The target was a CAAX prenyl protease 2/Lysostaphin resistance protein A-like domain-containing protein from Bacillota.

Target sequence: MGWFMAGLATGMAMMLLVHLVQRAGGWVTMGPGEGFGDGRGWASLAALVAVSALEEWFFRGLLFGWMLPRAGSLATLAATSLLFGLLHLGNRVNGLTVFNAVLAGAAFGAARLHTGGLGLAAGIHVGWNLMQWPLLGYPLYGAEERGFLRFPKLLTARPGGPPLLSGGRFGPEASLLDTAAFGLLLVWLLRRMEWL

Starting antibody Fv, numbered sequentially along each chain: VH: EVQLVESGGGLVQPGGSLRLSCAASGFTYSYYSDHWVRQAPGKGLEWVASIKVNSLMMSYADSVKGRFTISADTSKNTAYLQMNSLRAEDTAVYYCARKIFSDFFFGPYLIQYWGQGTLVTVSS VL: DIQMTQSPSSLSASVGDRVTITCRASQSILLDVAWYQQKPGKAPKLLIYSNSNRNSGVPSRFSGSRSGTDFTLTISSLQPEDFATYYCQQRLLAQWTFGQGTKVEIK

Here is the predicted structure of the unmutated complex.
């Protein structure tokens, strides 16, 4: 439980710092969001948390738990990171988004190795997504509002600078700031578990 | 207070096997790693193996890979080193050490505990 | 393999002397070096971690530093209890490598 809360705070802080850099660079414009005014808004928020946690349960729970005793820690980390990145191959992704997905998978895997559970990884993942989308209103992995489904936001973030810095319409996962955030997290975790 | 006690050392013939234990008492931390370090008579320290018990992440020195297996039983607060296919150059005092990982990003730095060592002699 | 070459292998000094022990790494990347003290018949004791940070309870006369691939332990004013063998130690990919040791003896 404590690791999930620590992860949540870390993931939210990481995304907030990315946002502050975007603001300082003039690469994002902020506006009001639609809020969480009905039950479908709150259900959508709960679904975001649940999907993020379920994804970590599969990768860092099941897959990691199965592979680690069979293949060792380095092979397990590499394979789960690559698979995490590959399962994020969607329409209109580019090399940077794939690299960032693999890098995030490596950071989540390192969190799993450091703590021996999925709390830290799940917390960081959930915290980043919560700050990114419902709180700050950045695009989430290229998703746009769809049809008549309502996606709650407190604020709206409109990217406007160079796409490598802002992530453009795809969102922060297409930016070098995502690369820096998860790269630094990965290095920090690797040092805490004495790989580096 | 916190104590690590190694046991299981002794005299064994080349090709034989031996299992070392490192039992901890007075220990309350949940996140730690255990390490085996050996010292041949009159020689320096040589790292042997490590296990991060939370994740079961294991590492071995090249000189012992395939022959030694590190393991842990957290319910008994004990780490083990299974040594197979022993050679004369494995003769040493074997120390166990325990390193504590903080539960928080800014918690206390590096706390280490060491045992007293147990002698392993591999000789005909 | 990362090798740690420690020098000198032994030295003689008097109480009050400044003592410097050097450890050189075979590779220059992201190394995090610790220093240990060992007295005869006893387990090693951690003195310095992360190149320069003193462990809890370690006197301020012990200091560590780094210049490139050279890592240095300095004892600013040697005390009677400091006569021991000192080891540097690195950890990369969760593998530890110790230096050969430096025995500090009474002159």
């Amino acid at each position: 439980m404590g690791w999930f809360m620590a992860g949540l705070a870390t993931g939210m802080a990481m995304m907030l710092l990315v946002h502050l850099v975007q603001r300082a660079g003039g690469w994002v414009t902020m506006g009001p969001g639609e809020g969480f005014g009905d039950g479908r808004g709150w259900a959508s928020l709960a679904a975001l948390v649940a999907v993020s946690a379920l994804e970590e349960w599969f990768f860092r729970g099941l897959l990691f738990g199965w592979m680690l005793p069979r293949a060792g820690s380095l092979a397990t980390l590499a394979a789960t990171s690559l698979l995490f990145g590959l399962l994020h191959l969607g329409n209109r992704v580019n090399g940077l988004t794939v690299f960032n997905a693999v890098l995030a998978g490596a950071a989540f895997g390192a969190a799993r190795l450091h703590t021996g559970g999925l709390g830290l990884a799940a917390g960081i993942h959930v915290g980043w997504n919560l700050m990114q989308w419902p709180l700050l209103g950045y695009p989430l992995y290229g998703a746009e509002e769809r049809g008549f489904l309502r996606f709650p936001k407190l604020l709206t973030a409109r990217p406007g600078g160079p796409p490598l810095l802002s992530g453009g319409r795809f969102g922060p996962e297409a930016s070098l700031l995502d690369t820096a955030a998860f790269g630094l997290l990965l290095v920090w975790l690797l040092r805490r578990m004495e790989w580096l | 207070e916190v104590q690590l006690v190694e046991s299981g050392g002794g005299l064994v013939q080349p090709g034989g096997s031996l299992r070392l234990s490192c039992a901890a008492s007075g220990f309350t931390y949940s996140y730690y790693s255990d390490h085996w370090v050996r010292q041949a008579p009159g020689k320096g320290l040589e790292w042997v193996a490590s296990i991060k018990v939370n994740s079961l992440m294991m590492s071995y020195a090249d000189s012992v890979k395939g022959r030694f297996t590190i393991s842990a039983d957290t319910s008994k607060n004990t780490a083990y080193l299974q040594m197979n296919s022993l050679r004369a150059e494995d003769t040493a005092v074997y120390y166990c050490a325990r390193k504590i990982f903080s539960d928080f990003f800014f918690g206390p730095y590096l706390i280490q505990y060491w045992g007293q060592g147990t002698l392993v002699t591999v000789s005909s | 393999d990362i090798q740690m070459t420690q020098s000198p292998s032994s030295l003689s000094a008097s109480v009050g002397d400044r003592v410097t022990i050097t450890c050189r790494a075979s590779q220059s990347i992201l190394l995090d070096v610790a220093w240990y003290q060992q007295k005869p018949g006893k387990a090693p004791k951690l003195l310095i971690y992360s190149n320069s940070n003193r462990n809890s309870g370690v006197p301020s006369r012990f200091s560590g530093s780094r210049s490139g691939t050279d890592f240095t332990l300095t004892i600013s004013s040697l005390q009677p209890e400091d006569f021991a063998t000192y080891y540097c130690q690195q950890r990369l990919l969760a593998q530890w490598t110790f230096g050969q040791g430096t025995k500090v003896e009474i002159k």

All structures and binding changes here were computed, not measured, and outcomes reflect how a structure prediction model scored each variant's interface.

Round 1 made light-chain A94P in CDR-L3, where the alanine shared a backbone hydrogen bond with target E194. The edit was predicted to be strongly deleterious, and the starting design remained the baseline. The variant could not be placed reliably. Proline lacks an amide hydrogen and restricts the backbone, and either property could have upset the pairing.

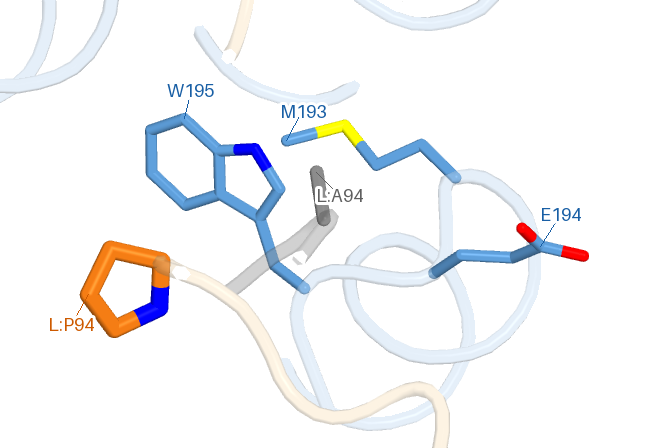
Light-chain A94P, laid onto the earlier pose, is shown by target M193, E194 and W195, with the old side chain gray, the new one orange and target residues blue. Only one of the repeated predictions is pictured each time, with dashes for its possible hydrogen bonds; the text goes by what most predictions agree on, which may be fewer bonds.

Round 2 replaced the same alanine, the backbone partner of target E194, with light-chain A94K. It ranked lower. The lysine found no lasting partner, and light-chain L92 left target L196. Heavy-chain contacts shifted too: S102 gained a hydrogen bond to target R192, and F104 replaced F105 against target W188. A long side chain probably fitted this backbone pairing poorly, even with a charge complementary to the glutamate.

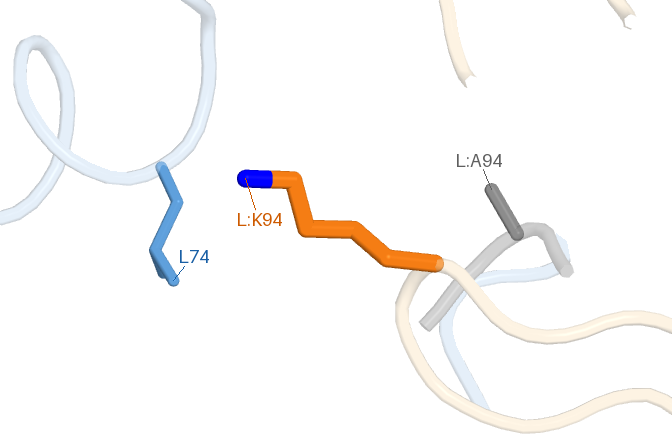
Light-chain A94K is shown near target L74, with the old binder laid onto the new pose.

Round 3 combined heavy-chain F105E with light-chain A94T. F105, in CDR-H3, had rested against target T10 and W188 and hydrogen-bonded to target R192 through its backbone, while A94 paired with target E194. The variant was expected to be a much weaker binder, and its pose was uncertain. Burying a carboxylate against those helices was a plausible cost, though the threonine may have contributed.

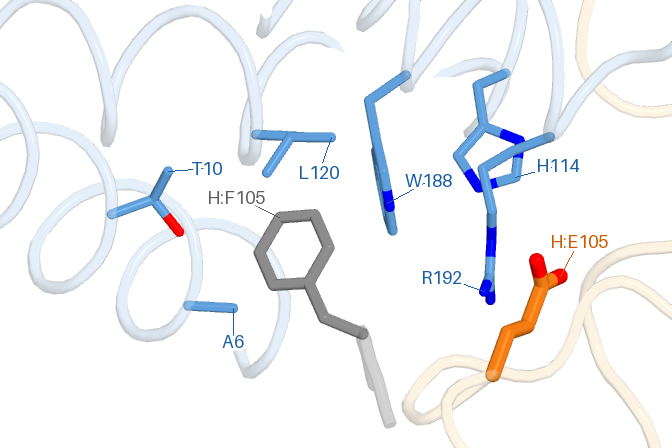
Heavy-chain F105E, laid onto the earlier pose, is shown among target A6, T10, H114, L120, W188 and R192.

Round 4 tried light-chain D32E/L93V. D32, in CDR-L1, had formed a salt bridge with target R191, and L93 had paired backbones with target W195. The result was inferior by the score, with no dependable pose. Both edits preserved chemical character, so the extra length of glutamate or the branching of valine may have mattered.

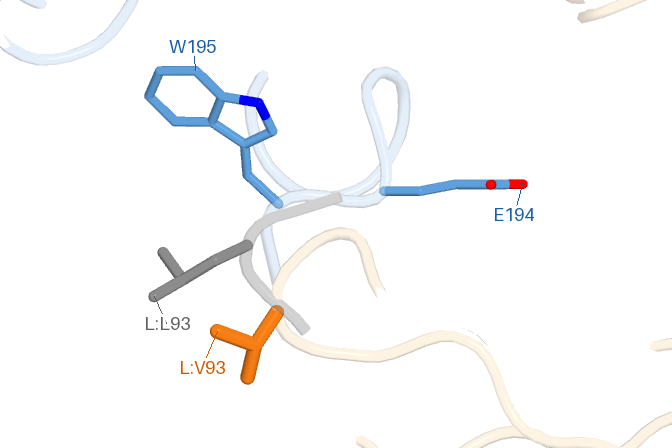
Light-chain L93V is shown beside target E194 and W195.

Round 5 joined heavy-chain K52T to light-chain D32E. K52, in CDR-H2, had lain against target H114 and hydrogen-bonded to its backbone, while D32 bridged to target R191. The pair was predicted to be harmful, and the binding mode was unresolved. Threonine may have been too short to reach the histidine backbone, but the two edits could not be separated.

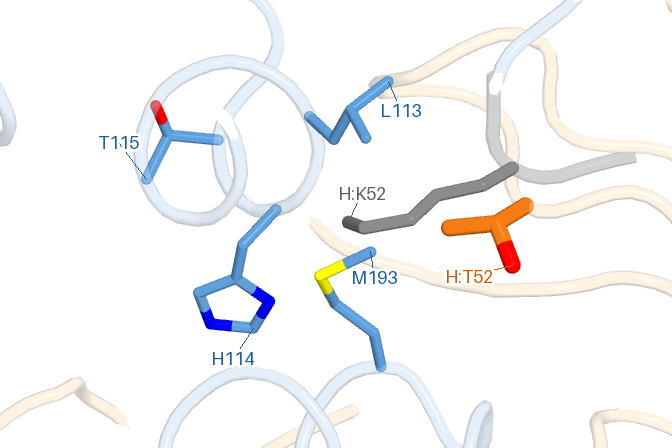
Heavy-chain K52T is shown with target L113, H114, T115 and M193.

Round 6 paired heavy-chain F101D with light-chain L93V. F101 had only grazed target R192 and M193, and L93 was the backbone partner of target W195. This variant ranked far lower and could not be docked with confidence. The drop exceeded that of round 4, which shared L93V, hinting that the aromatic ring mattered more than its light contacts suggested.

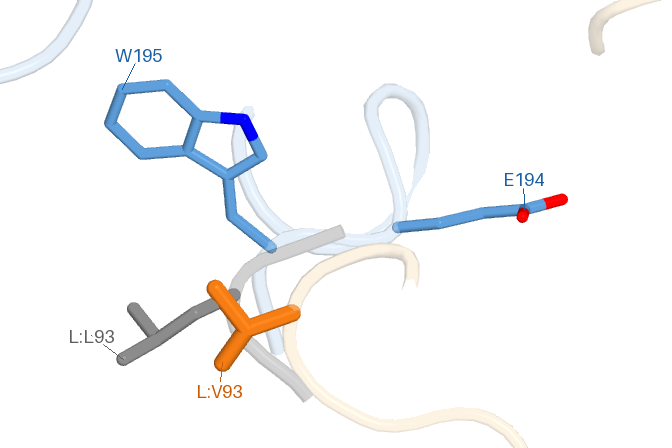
Light-chain L93V is shown next to target E194 and W195.

Round 7 made heavy-chain F105L alone, changing the ring that touched target T10 and W188 at a position whose backbone bonded to target R192. The edit was predicted to be beneficial and became the baseline. Leucine kept those contacts, reached target L120 and added a backbone hydrogen bond to target W188. A smaller, more flexible hydrophobic side chain apparently settled better between the helices.

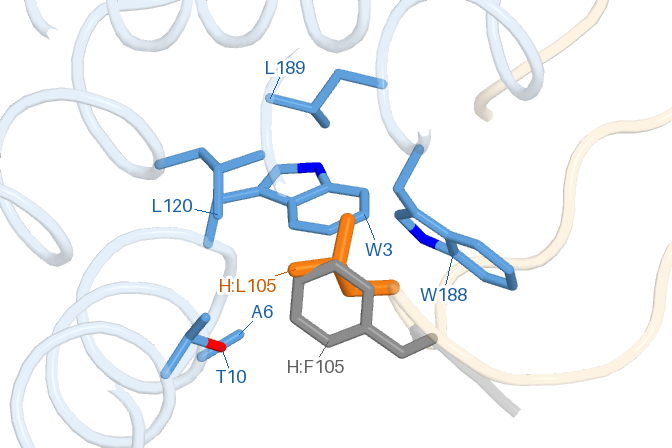
Heavy-chain F105L is shown among target W3, A6, T10, L120, W188 and L189.

Round 8 added heavy-chain Y109F and light-chain A94E to the new baseline. Y109 had leaned on target R192, and A94 still paired with target E194. The combination was far inferior by the score and gave no trustworthy pose. A glutamate beside the target's own could have been repelled, although loss of the tyrosine hydroxyl was not tested separately.

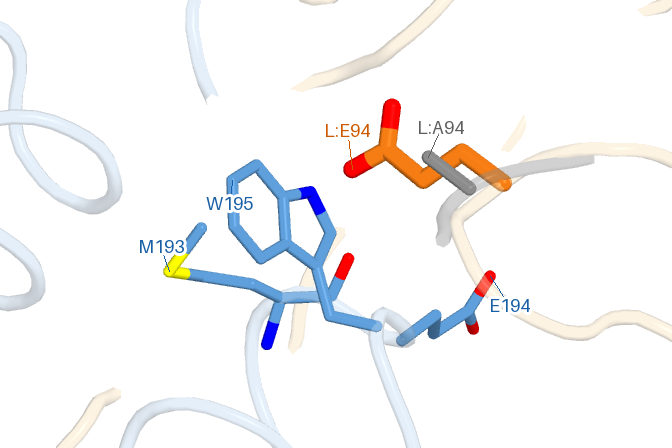
Light-chain A94E is shown near target M193, E194 and W195.

Round 9 brought together heavy-chain S55F and light-chain L30F. S55 had touched target L113 and hydrogen-bonded to its backbone, whereas L30 merely brushed target L196. A much weaker binder was expected, and its placement was unclear. Phenylalanine removed the serine hydroxyl and may have crowded the end of the target helix, but either new ring could have been responsible.

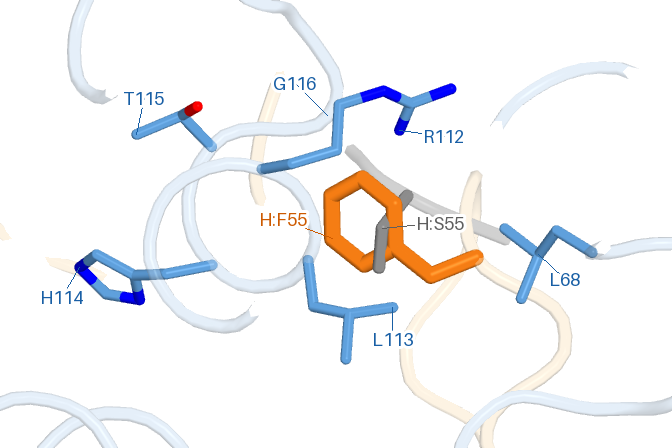
Heavy-chain S55F is shown with target L68, R112, L113, H114, T115 and G116.

Round 10 tested heavy-chain S55I/F104V, replacing the serine bonded to target L113 and a phenylalanine whose backbone bonded to target R192. The pair was predicted to be very harmful, and no reliable pose emerged. As in round 9, position 55 may have lacked room for a larger, nonpolar residue. Valine could also have altered the CDR-H3 backbone.

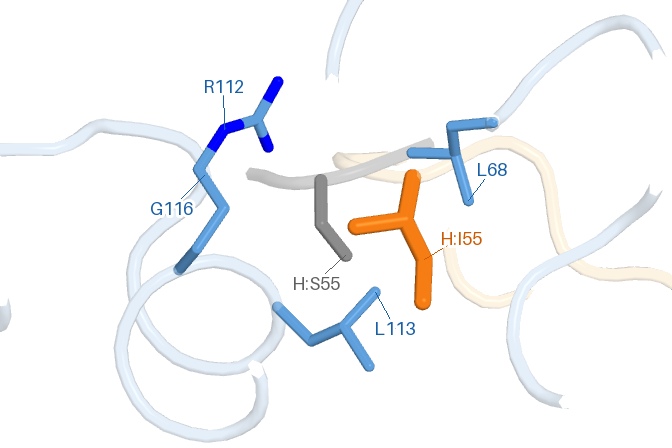
Heavy-chain S55I is shown with target L68, R112, L113 and G116.

Round 11 returned to light-chain A94P, now alongside heavy-chain L105, again replacing the backbone partner of target E194. It ranked far below the baseline, with an uncertain pose. The leucine evidently did not make up for proline at this position.

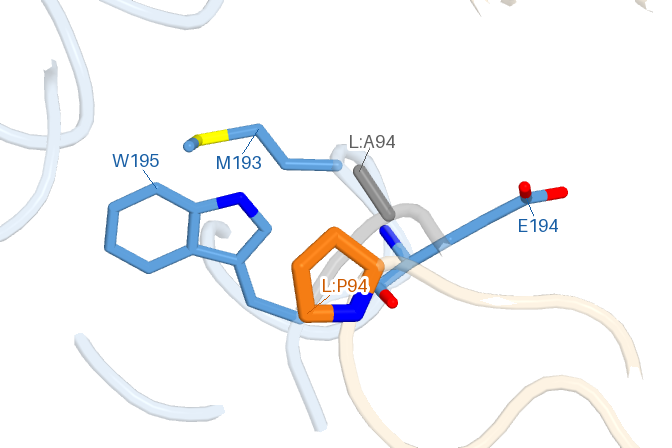
Light-chain A94P is shown against target M193, E194 and W195.

Round 12 introduced heavy-chain G107R and light-chain W96R. The glycine backbone had hydrogen-bonded to target R192, and the tryptophan had made only slight contact with target E194. The variant was predicted to be deleterious. Light-chain R96 formed a salt bridge with target E194, but heavy-chain R107 held no stable contact. Heavy-chain K99 lost its packing on target E194, F101 left target H114, and L105 lost its bond to target W188. The new bridge seemingly could not offset a disturbed CDR-H3.

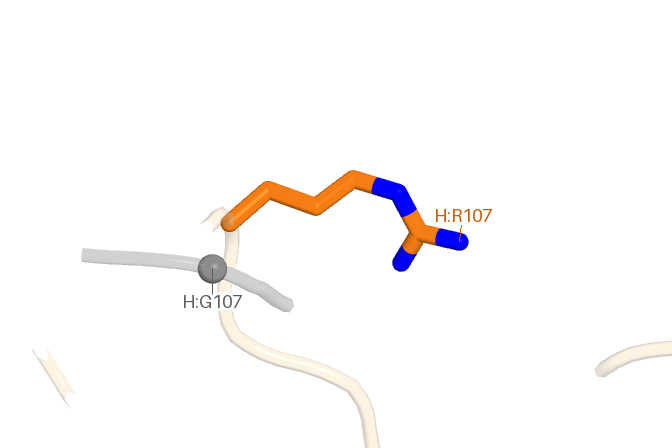
Heavy-chain G107R is shown with no target residue close enough to be drawn.

Round 13 made heavy-chain L105R/F106Y. L105 had nestled among target T10, L120 and W188, with backbone bonds to W188 and R192, and F106 also touched target W188. The variant was much inferior by the score, and its binding mode was undetermined. Together with round 3, this suggested that position 105 disfavored either charge, though both rounds carried a second edit.

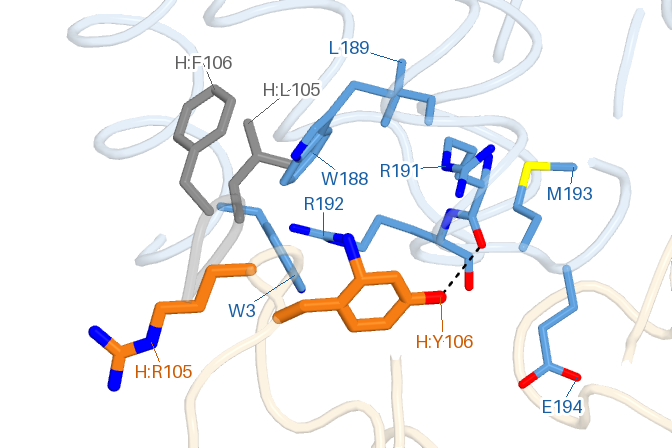
Heavy-chain L105R/F106Y is shown with target W3, W188, L189, R191, R192, M193 and E194.

Round 14 tried heavy-chain Y31V/M57L. Y31, in CDR-H1, had hydrogen-bonded to target W3 and touched W3 and T115, while M57, in CDR-H2, spanned target S73, L113, M193 and W195. The variant was expected to be a much stronger binder and became the baseline. V31 sat against target W3 and H114, and L57 retained only target W195. Nearby, heavy-chain K52 reached target M193, N54 met target T115, and the S55 backbone bonded to target S73.

One hydrogen bond from heavy-chain S55 to target L113 disappeared, as did the bond from heavy-chain L105 to target W188 and the bridge from light-chain D32 to target R191. The more compact side chains may have let CDR-H2 seat better, but the contacts did not fully explain so large a gain, and neither edit could be credited alone.

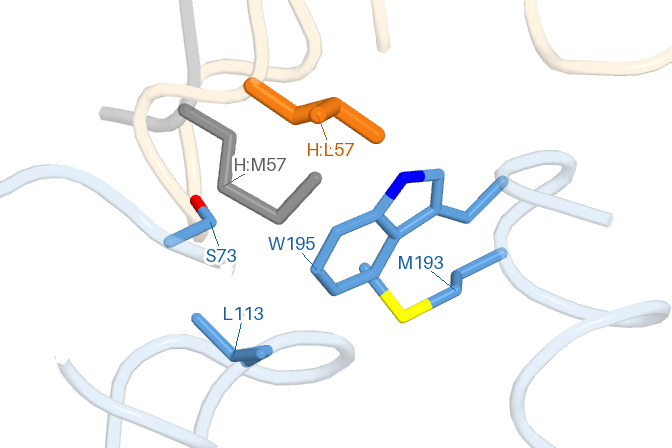
Heavy-chain M57L is shown with target S73, L113, M193 and W195.

The best design overall carried heavy-chain Y31V/M57L/F105L, ranked far higher than the start and had a confidently predicted interface.

Final sequence: VH: EVQLVESGGGLVQPGGSLRLSCAASGFTYSVYSDHWVRQAPGKGLEWVASIKVNSLLMSYADSVKGRFTISADTSKNTAYLQMNSLRAEDTAVYYCARKIFSDFLFGPYLIQYWGQGTLVTVSS VL: DIQMTQSPSSLSASVGDRVTITCRASQSILLDVAWYQQKPGKAPKLLIYSNSNRNSGVPSRFSGSRSGTDFTLTISSLQPEDFATYYCQQRLLAQWTFGQGTKVEIK

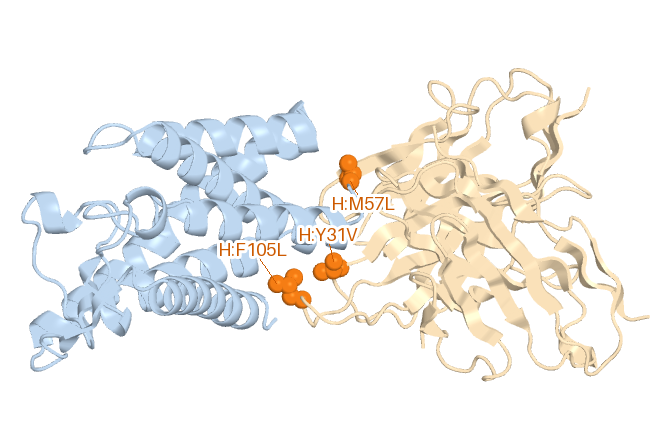
The whole final complex is shown with the target pale blue, the binder pale orange and side chains that differ from the start as orange spheres.

The predictions favored a hydrophobic CDR-H3, with heavy-chain L105 and F106 covering target W3, T10, L120 and W188, and F101 against target H114 and R192 to E194. Target R192 was held by the backbones of heavy-chain F104, L105 and G107, while target E194 took salt bridges from heavy-chain K99 and light-chain R91. Around target L113 to T115, the favored arrangement kept heavy-chain K52, N54 and a small, polar S55, flanked by compact aliphatic residues at 31 and 57.

The predictions argued against replacing light-chain A94, most clearly with proline or lysine. Less certainly, because those edits came in pairs, they disfavored charge at heavy-chain 101, 105 or 107 and bulk at heavy-chain 55.